Interviewer: How does a binder grip a surface that mixes lysines and exposed backbone with leucine and tryptophan? That is the problem at this site on a DUF2288 domain-containing protein from Pseudomonadota.

The target sequence is: MEQPPNISAPGNTATDSYQALKTKLNKETAKINWQELQRHYASGAVIAVANGNDLIEVACQFSLDNKEAVEQWLTSGAMVKVDDQQAAQWFEQQATLWAVVVAPWVLVQEIVQPL

The starting nanobody is: ELQLVESGGGLVQAGGSLTVSCAASGDLSDYNSMGWSRQAPGKERELVAEIERSGITSYADTVKGRFTISRDNAKNTLYLQMNSLKPEDTAMYYCAAENPSGGGPSTHWGQGTQVTVSG

This is the structural model for those sequences.
Amino acid sequence: MEQPPNISAPGNTATDSYQALKTKLNKETAKINWQELQRHYASGAVIAVANGNDLIEVACQFSLDNKEAVEQWLTSGAMVKVDDQQAAQWFEQQATLWAVVVAPWVLVQEIVQPL
Amino acid sequence: ELQLVESGGGLVQAGGSLTVSCAASGDLSDYNSMGWSRQAPGKERELVAEIERSGITSYADTVKGRFTISRDNAKNTLYLQMNSLKPEDTAMYYCAAENPSGGGPSTHWGQGTQVTVSG
């Protein structure tokens, strides 16, 4: 299996705790204009989650310090640190992105089908 | 599966007021943003008003000062109060709810309610 097995078996307490974290991070996710993220970009703190991947699940695993999942996503290209080319593109487009902070990182994702 | 059902559309004279409502079958607080878009015959659909989970609202320039979006999370209902209506506001009005989804964008649309403004 290309994804690591999820050895965290769902239990009432574990499922409730994970669901609570997921709800918290969902509530902290917002639309933000790329221009407002320039300071975080300059410090190397912005990570892009590729379309097709669940931003909130990624944020949850970052919050849980799941280094294995994070490494696998970086290796597969499911997420990448934002580079100068992407940053310039978003700046020119005045792009609005989904964003959630999991300190010290800011995780972002493109909005594919805007309202 | 979230279902959105709009209501409150109808015929109104120019200068009049109308409120459209959007009832949701699921919990709207699970969605990061909601909004109203409209489509007139022969035109592209346009975003009219948006409200984020935080309560921040935004409006198309063509409706600023005349339209107000609001949300009642306890009733799972989204509203659009439309004042000082003009014939150019005539359109099918659609409710939508949006999340950063776990496989791509997840935008749910209603079937629409017709608003017709006669001059």

Designer: It has to combine hydrogen bonding with nonpolar packing. All structures and binding changes here are a model's predictions, not experimental observations.

Interviewer: What happens with E98Q in the binder's CDR3?

Designer: E98 forms a salt bridge with target K31 and rests against target W98 and L115. The replacement is predicted to boost binding, and this candidate becomes the parent sequence. Q98 keeps the packing and hydrogen-bonds to target K31 and the Q113 backbone, while binder S33 also bonds to K31. The amide probably helps because it both donates and accepts hydrogen bonds.

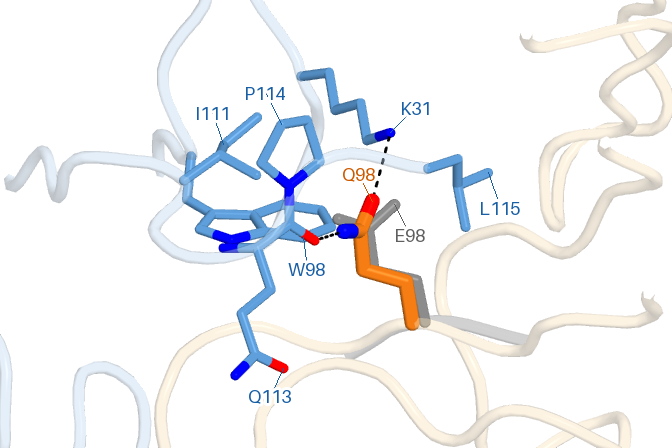
E98Q is shown with the old side chain gray, the new one orange, and target residues including K31, W98 and Q113 blue. Throughout, dashed lines are the polar contacts of just the one model drawn; the text follows the consensus of the predictions, so the two can differ.

Interviewer: And G35T in CDR1?

Designer: G35 just grazes target L115. Computed binding goes down sharply, and no reliable pose emerges. There may be no room for a branched side chain.

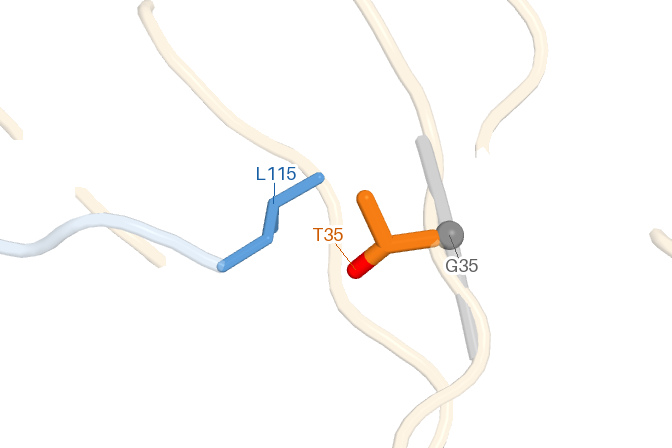
G35T is shown beside target L115.

Interviewer: What about S33A in CDR1 with P100Q in CDR3?

Designer: S33 hydrogen-bonds to target K31, and P100 lies against target L55 and W98. The calculation strongly disfavors the pair. With no dependable structure, I can only suspect the lost hydroxyl, a polar amide on a nonpolar patch, or both.

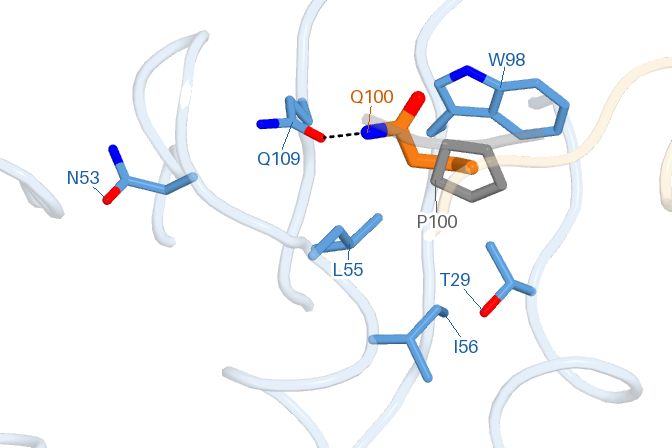
P100Q is shown near target L55, I56 and W98.

Interviewer: How does S101G in CDR3 fare?

Designer: The S101 backbone hydrogen-bonds to target Q109 and the L55 backbone. The replacement is predicted to be neutral and is not kept. G101 only brushes target D54, and binder P100 loses contact with target L55, so the contacts don't explain the unchanged result.

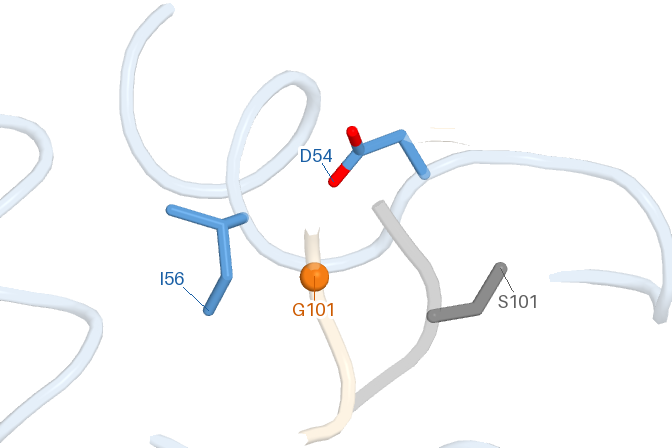
S101G appears with target D54 and I56.

Interviewer: And D30S in CDR1?

Designer: D30 makes only glancing contact with target N26. Computed binding holds steady, and the parent sequence stays. S30 is equally peripheral, suggesting that the charge matters little.

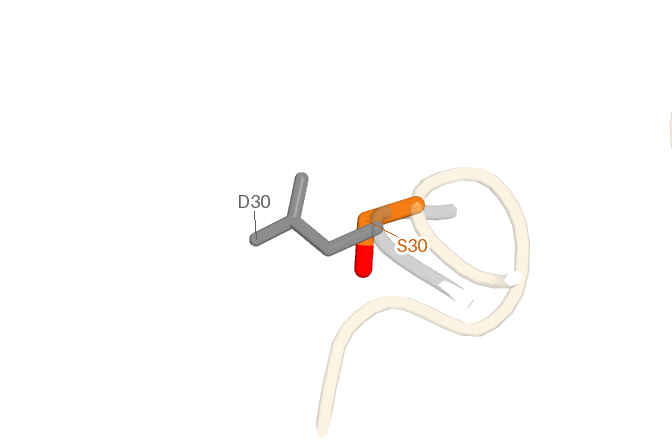
D30S is shown with no target residue close enough to draw.

Interviewer: What do Q98Y and N99Y do together in CDR3?

Designer: Q98 engages target K31, W98, Q113 and L115, while N99 skims target N26 and W98. This candidate is predicted to be highly deleterious and cannot be placed with confidence. A ring at binder position 98 could disrupt the amide's bonds, but neither replacement is isolated.

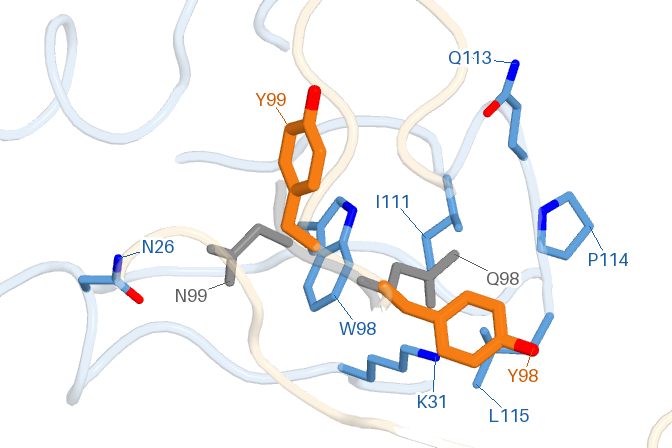
Q98Y and N99Y appear with target N26, K31, W98 and Q113.

Interviewer: What about P100M?

Designer: P100 sits against target L55 and W98. The replacement is predicted to be neutral, so proline stays. M100 covers both residues and target I56. Elsewhere, binder N32, E50 and G103 gain contacts with target N26, K31 and D54, respectively, while binder S33 loses its bond to K31. Nonpolar surface may matter more here than proline's ring.

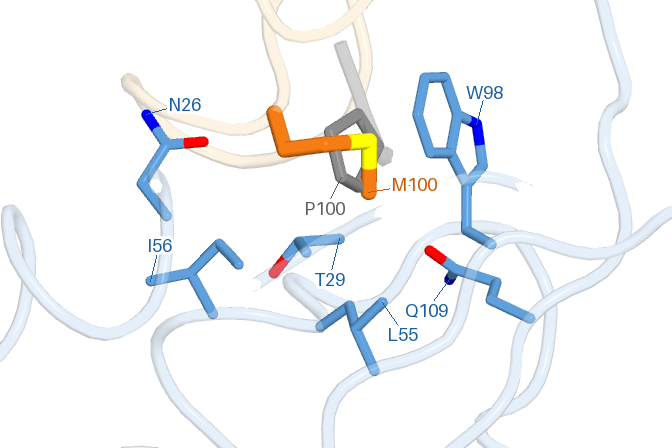
P100M is shown with target L55, I56 and W98.

Interviewer: And N32S in CDR1 with T107Y in CDR3?

Designer: N32 bonds to the target backbone at T29 and leans on target W98; T107 bonds to that backbone at Q113. Computed binding goes down. The pose is uncertain, but either replacement could remove a backbone anchor.

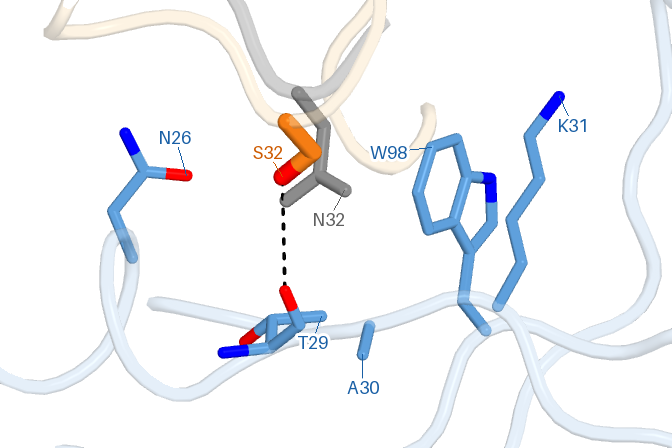
N32S appears near target N26, T29 and W98.

Interviewer: How about E52F in CDR2 with N99R in CDR3?

Designer: E52 has no consistent target contact, and N99 lightly touches target N26 and W98. The pair is predicted to be beneficial, and both join E98Q in the parent sequence. F52 packs against target K31, plausibly along its hydrocarbon stem, while R99 only grazes target W98. Binder S101 gains a bond to the target's G52 backbone, and binder S33 loses its bond to K31. Neither replacement can take sole credit.

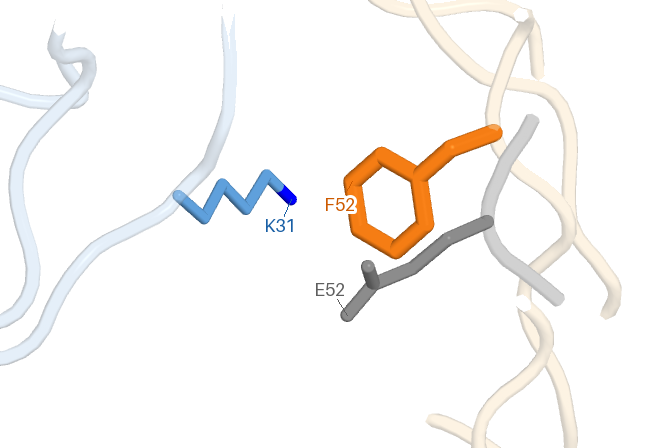
E52F is shown beside target K31.

Interviewer: What does Y31D in CDR1 do?

Designer: Y31 scarcely reaches target N26. The replacement is predicted to diminish binding greatly, leaving no trustworthy pose. That faint contact doesn't explain it; perhaps the ring supports the loop's shape.

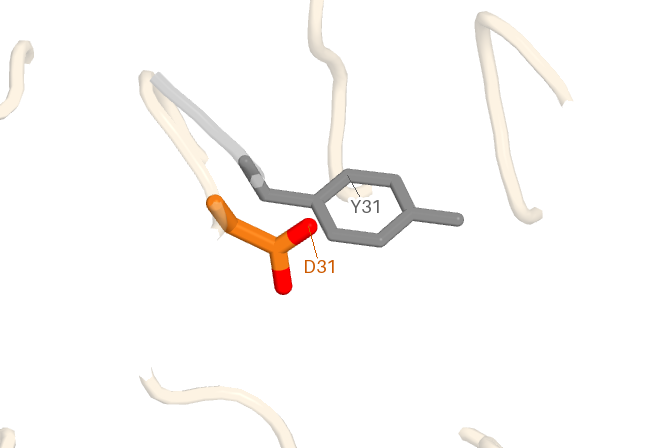
Y31D appears with no target residue near enough to draw.

Interviewer: And S54G in CDR2?

Designer: S54 brushes target K27. The calculation disfavors this candidate. G54 makes the same light contact, so the interface offers no explanation, though glycine might loosen the loop.

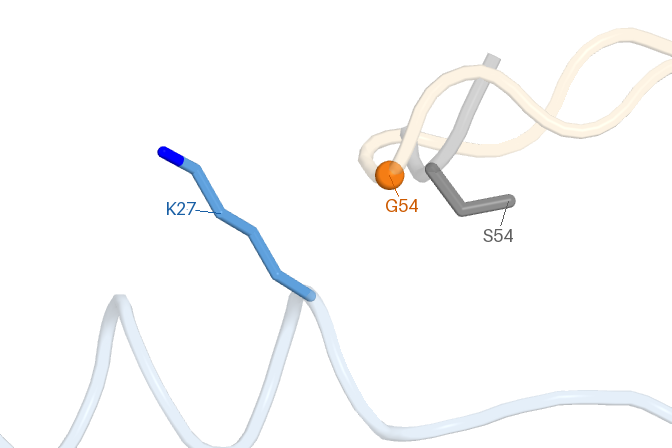
S54G is shown near target K27.

Interviewer: What about S106Y in CDR3?

Designer: S106 lies at the fringe of target V112 and Q113. Computed binding goes down steeply. Without a credible pose the cause is unclear, though tyrosine's hydroxyl may land where it cannot be accommodated.

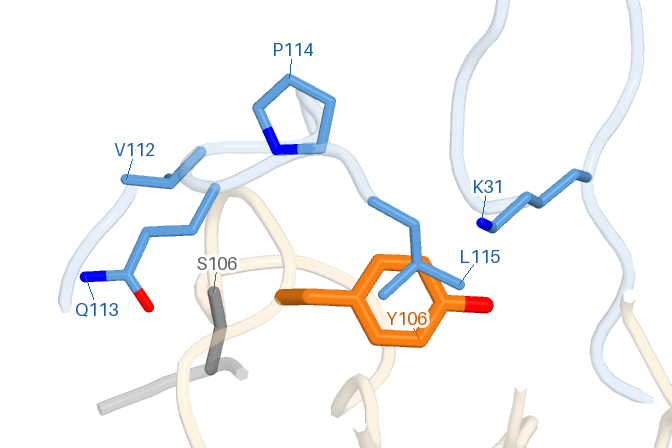
S106Y appears with target V112, Q113 and L115.

Interviewer: How does P100G fare?

Designer: P100 rests on target L55 and W98. The replacement is strongly disfavored by the calculation, with no convincing bound arrangement. Since methionine is tolerated, the likely cost is lost nonpolar packing, perhaps with added flexibility.

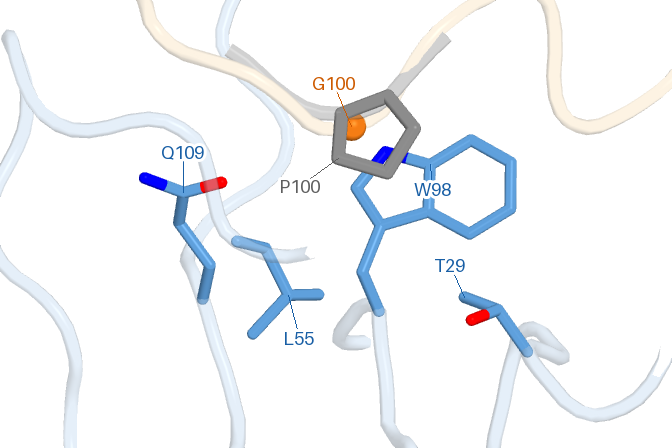
P100G is shown near target L55 and W98.

Interviewer: And S106F?

Designer: Again, S106 only skims target V112 and Q113. This replacement is predicted to boost binding and enters the parent sequence. F106 settles against target V112, a natural nonpolar partner. Tyrosine differs only by its hydroxyl, which suggests that this group, rather than the ring, is the liability.

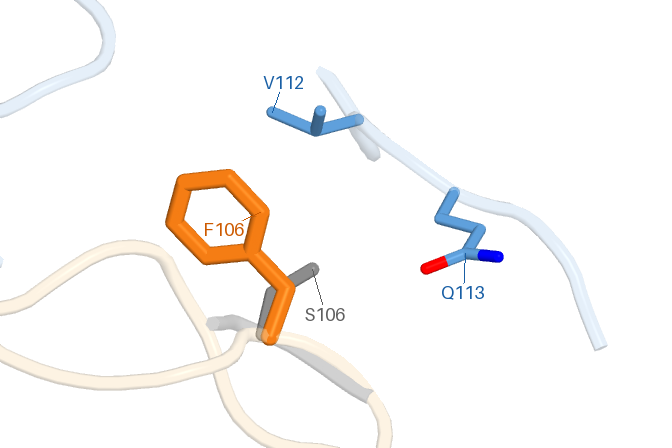
S106F appears beside target V112 and Q113.

Interviewer: What happens with D30E and S33N in CDR1?

Designer: The D30 backbone now hydrogen-bonds to target N26, and S33 lightly touches target K31, W98 and L115. The pair is predicted to be severely deleterious, with no reliable pose. The earlier tolerance of D30S points tentatively to crowding by N33, but the effects are not separated.

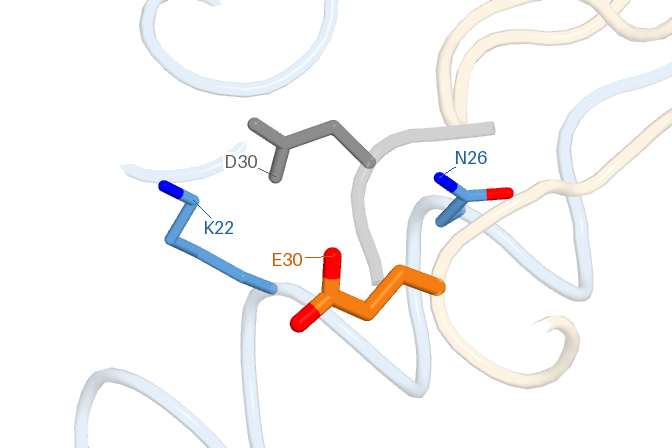
D30E is shown with target K22 and N26.

Interviewer: And P100G with S101T?

Designer: P100 contacts target L55, I56 and W98, while S101 bonds to target Q109 and the G52 backbone. Computed binding goes down heavily, and the pose is unresolved. P100G alone does similar damage in the earlier parent sequence, so this says little about threonine.

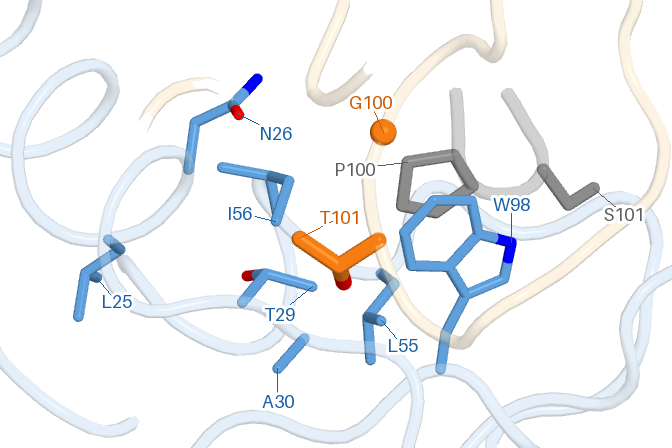
P100G and S101T appear near target L55, I56 and W98.

Interviewer: Which candidate is best overall?

Designer: The one carrying E52F, E98Q, N99R and S106F. Its computed binding is far above the starting nanobody's, with moderate confidence in the modelled interface.

Its sequence is: ELQLVESGGGLVQAGGSLTVSCAASGDLSDYNSMGWSRQAPGKERELVAEIFRSGITSYADTVKGRFTISRDNAKNTLYLQMNSLKPEDTAMYYCAAQRPSGGGPFTHWGQGTQVTVSG

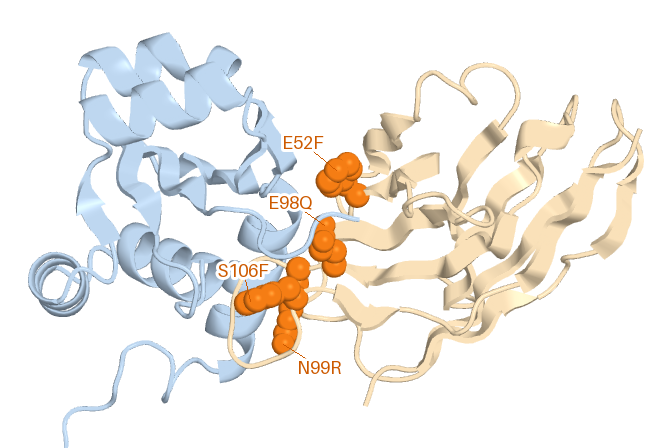
The whole final complex shows the target in pale blue, the binder in pale orange, and side chains differing from the start as orange spheres.

Interviewer: What does this target want from a binder?

Designer: The predictions favor an amide at binder position 98, linking target K31 to the Q113 backbone, with binder E50 supplying a salt bridge to that lysine. F52 packs there too, though it is favored only as a pair with R99. They also favor proline or methionine at binder position 100 against target L55, I56 and W98, and phenylalanine at 106 against target V112.

Around these, binder N32, S101 and T107 hydrogen-bond to the target backbone, binder R53 engages target N26 and K27, and the binder's framework residues L47 and W109 pack against target L115.

The predictions argue against binder glycine at 54 or 100, threonine at 35, aspartate at 31 and tyrosine at 106, so even a residue with little target contact should not be assumed free to change.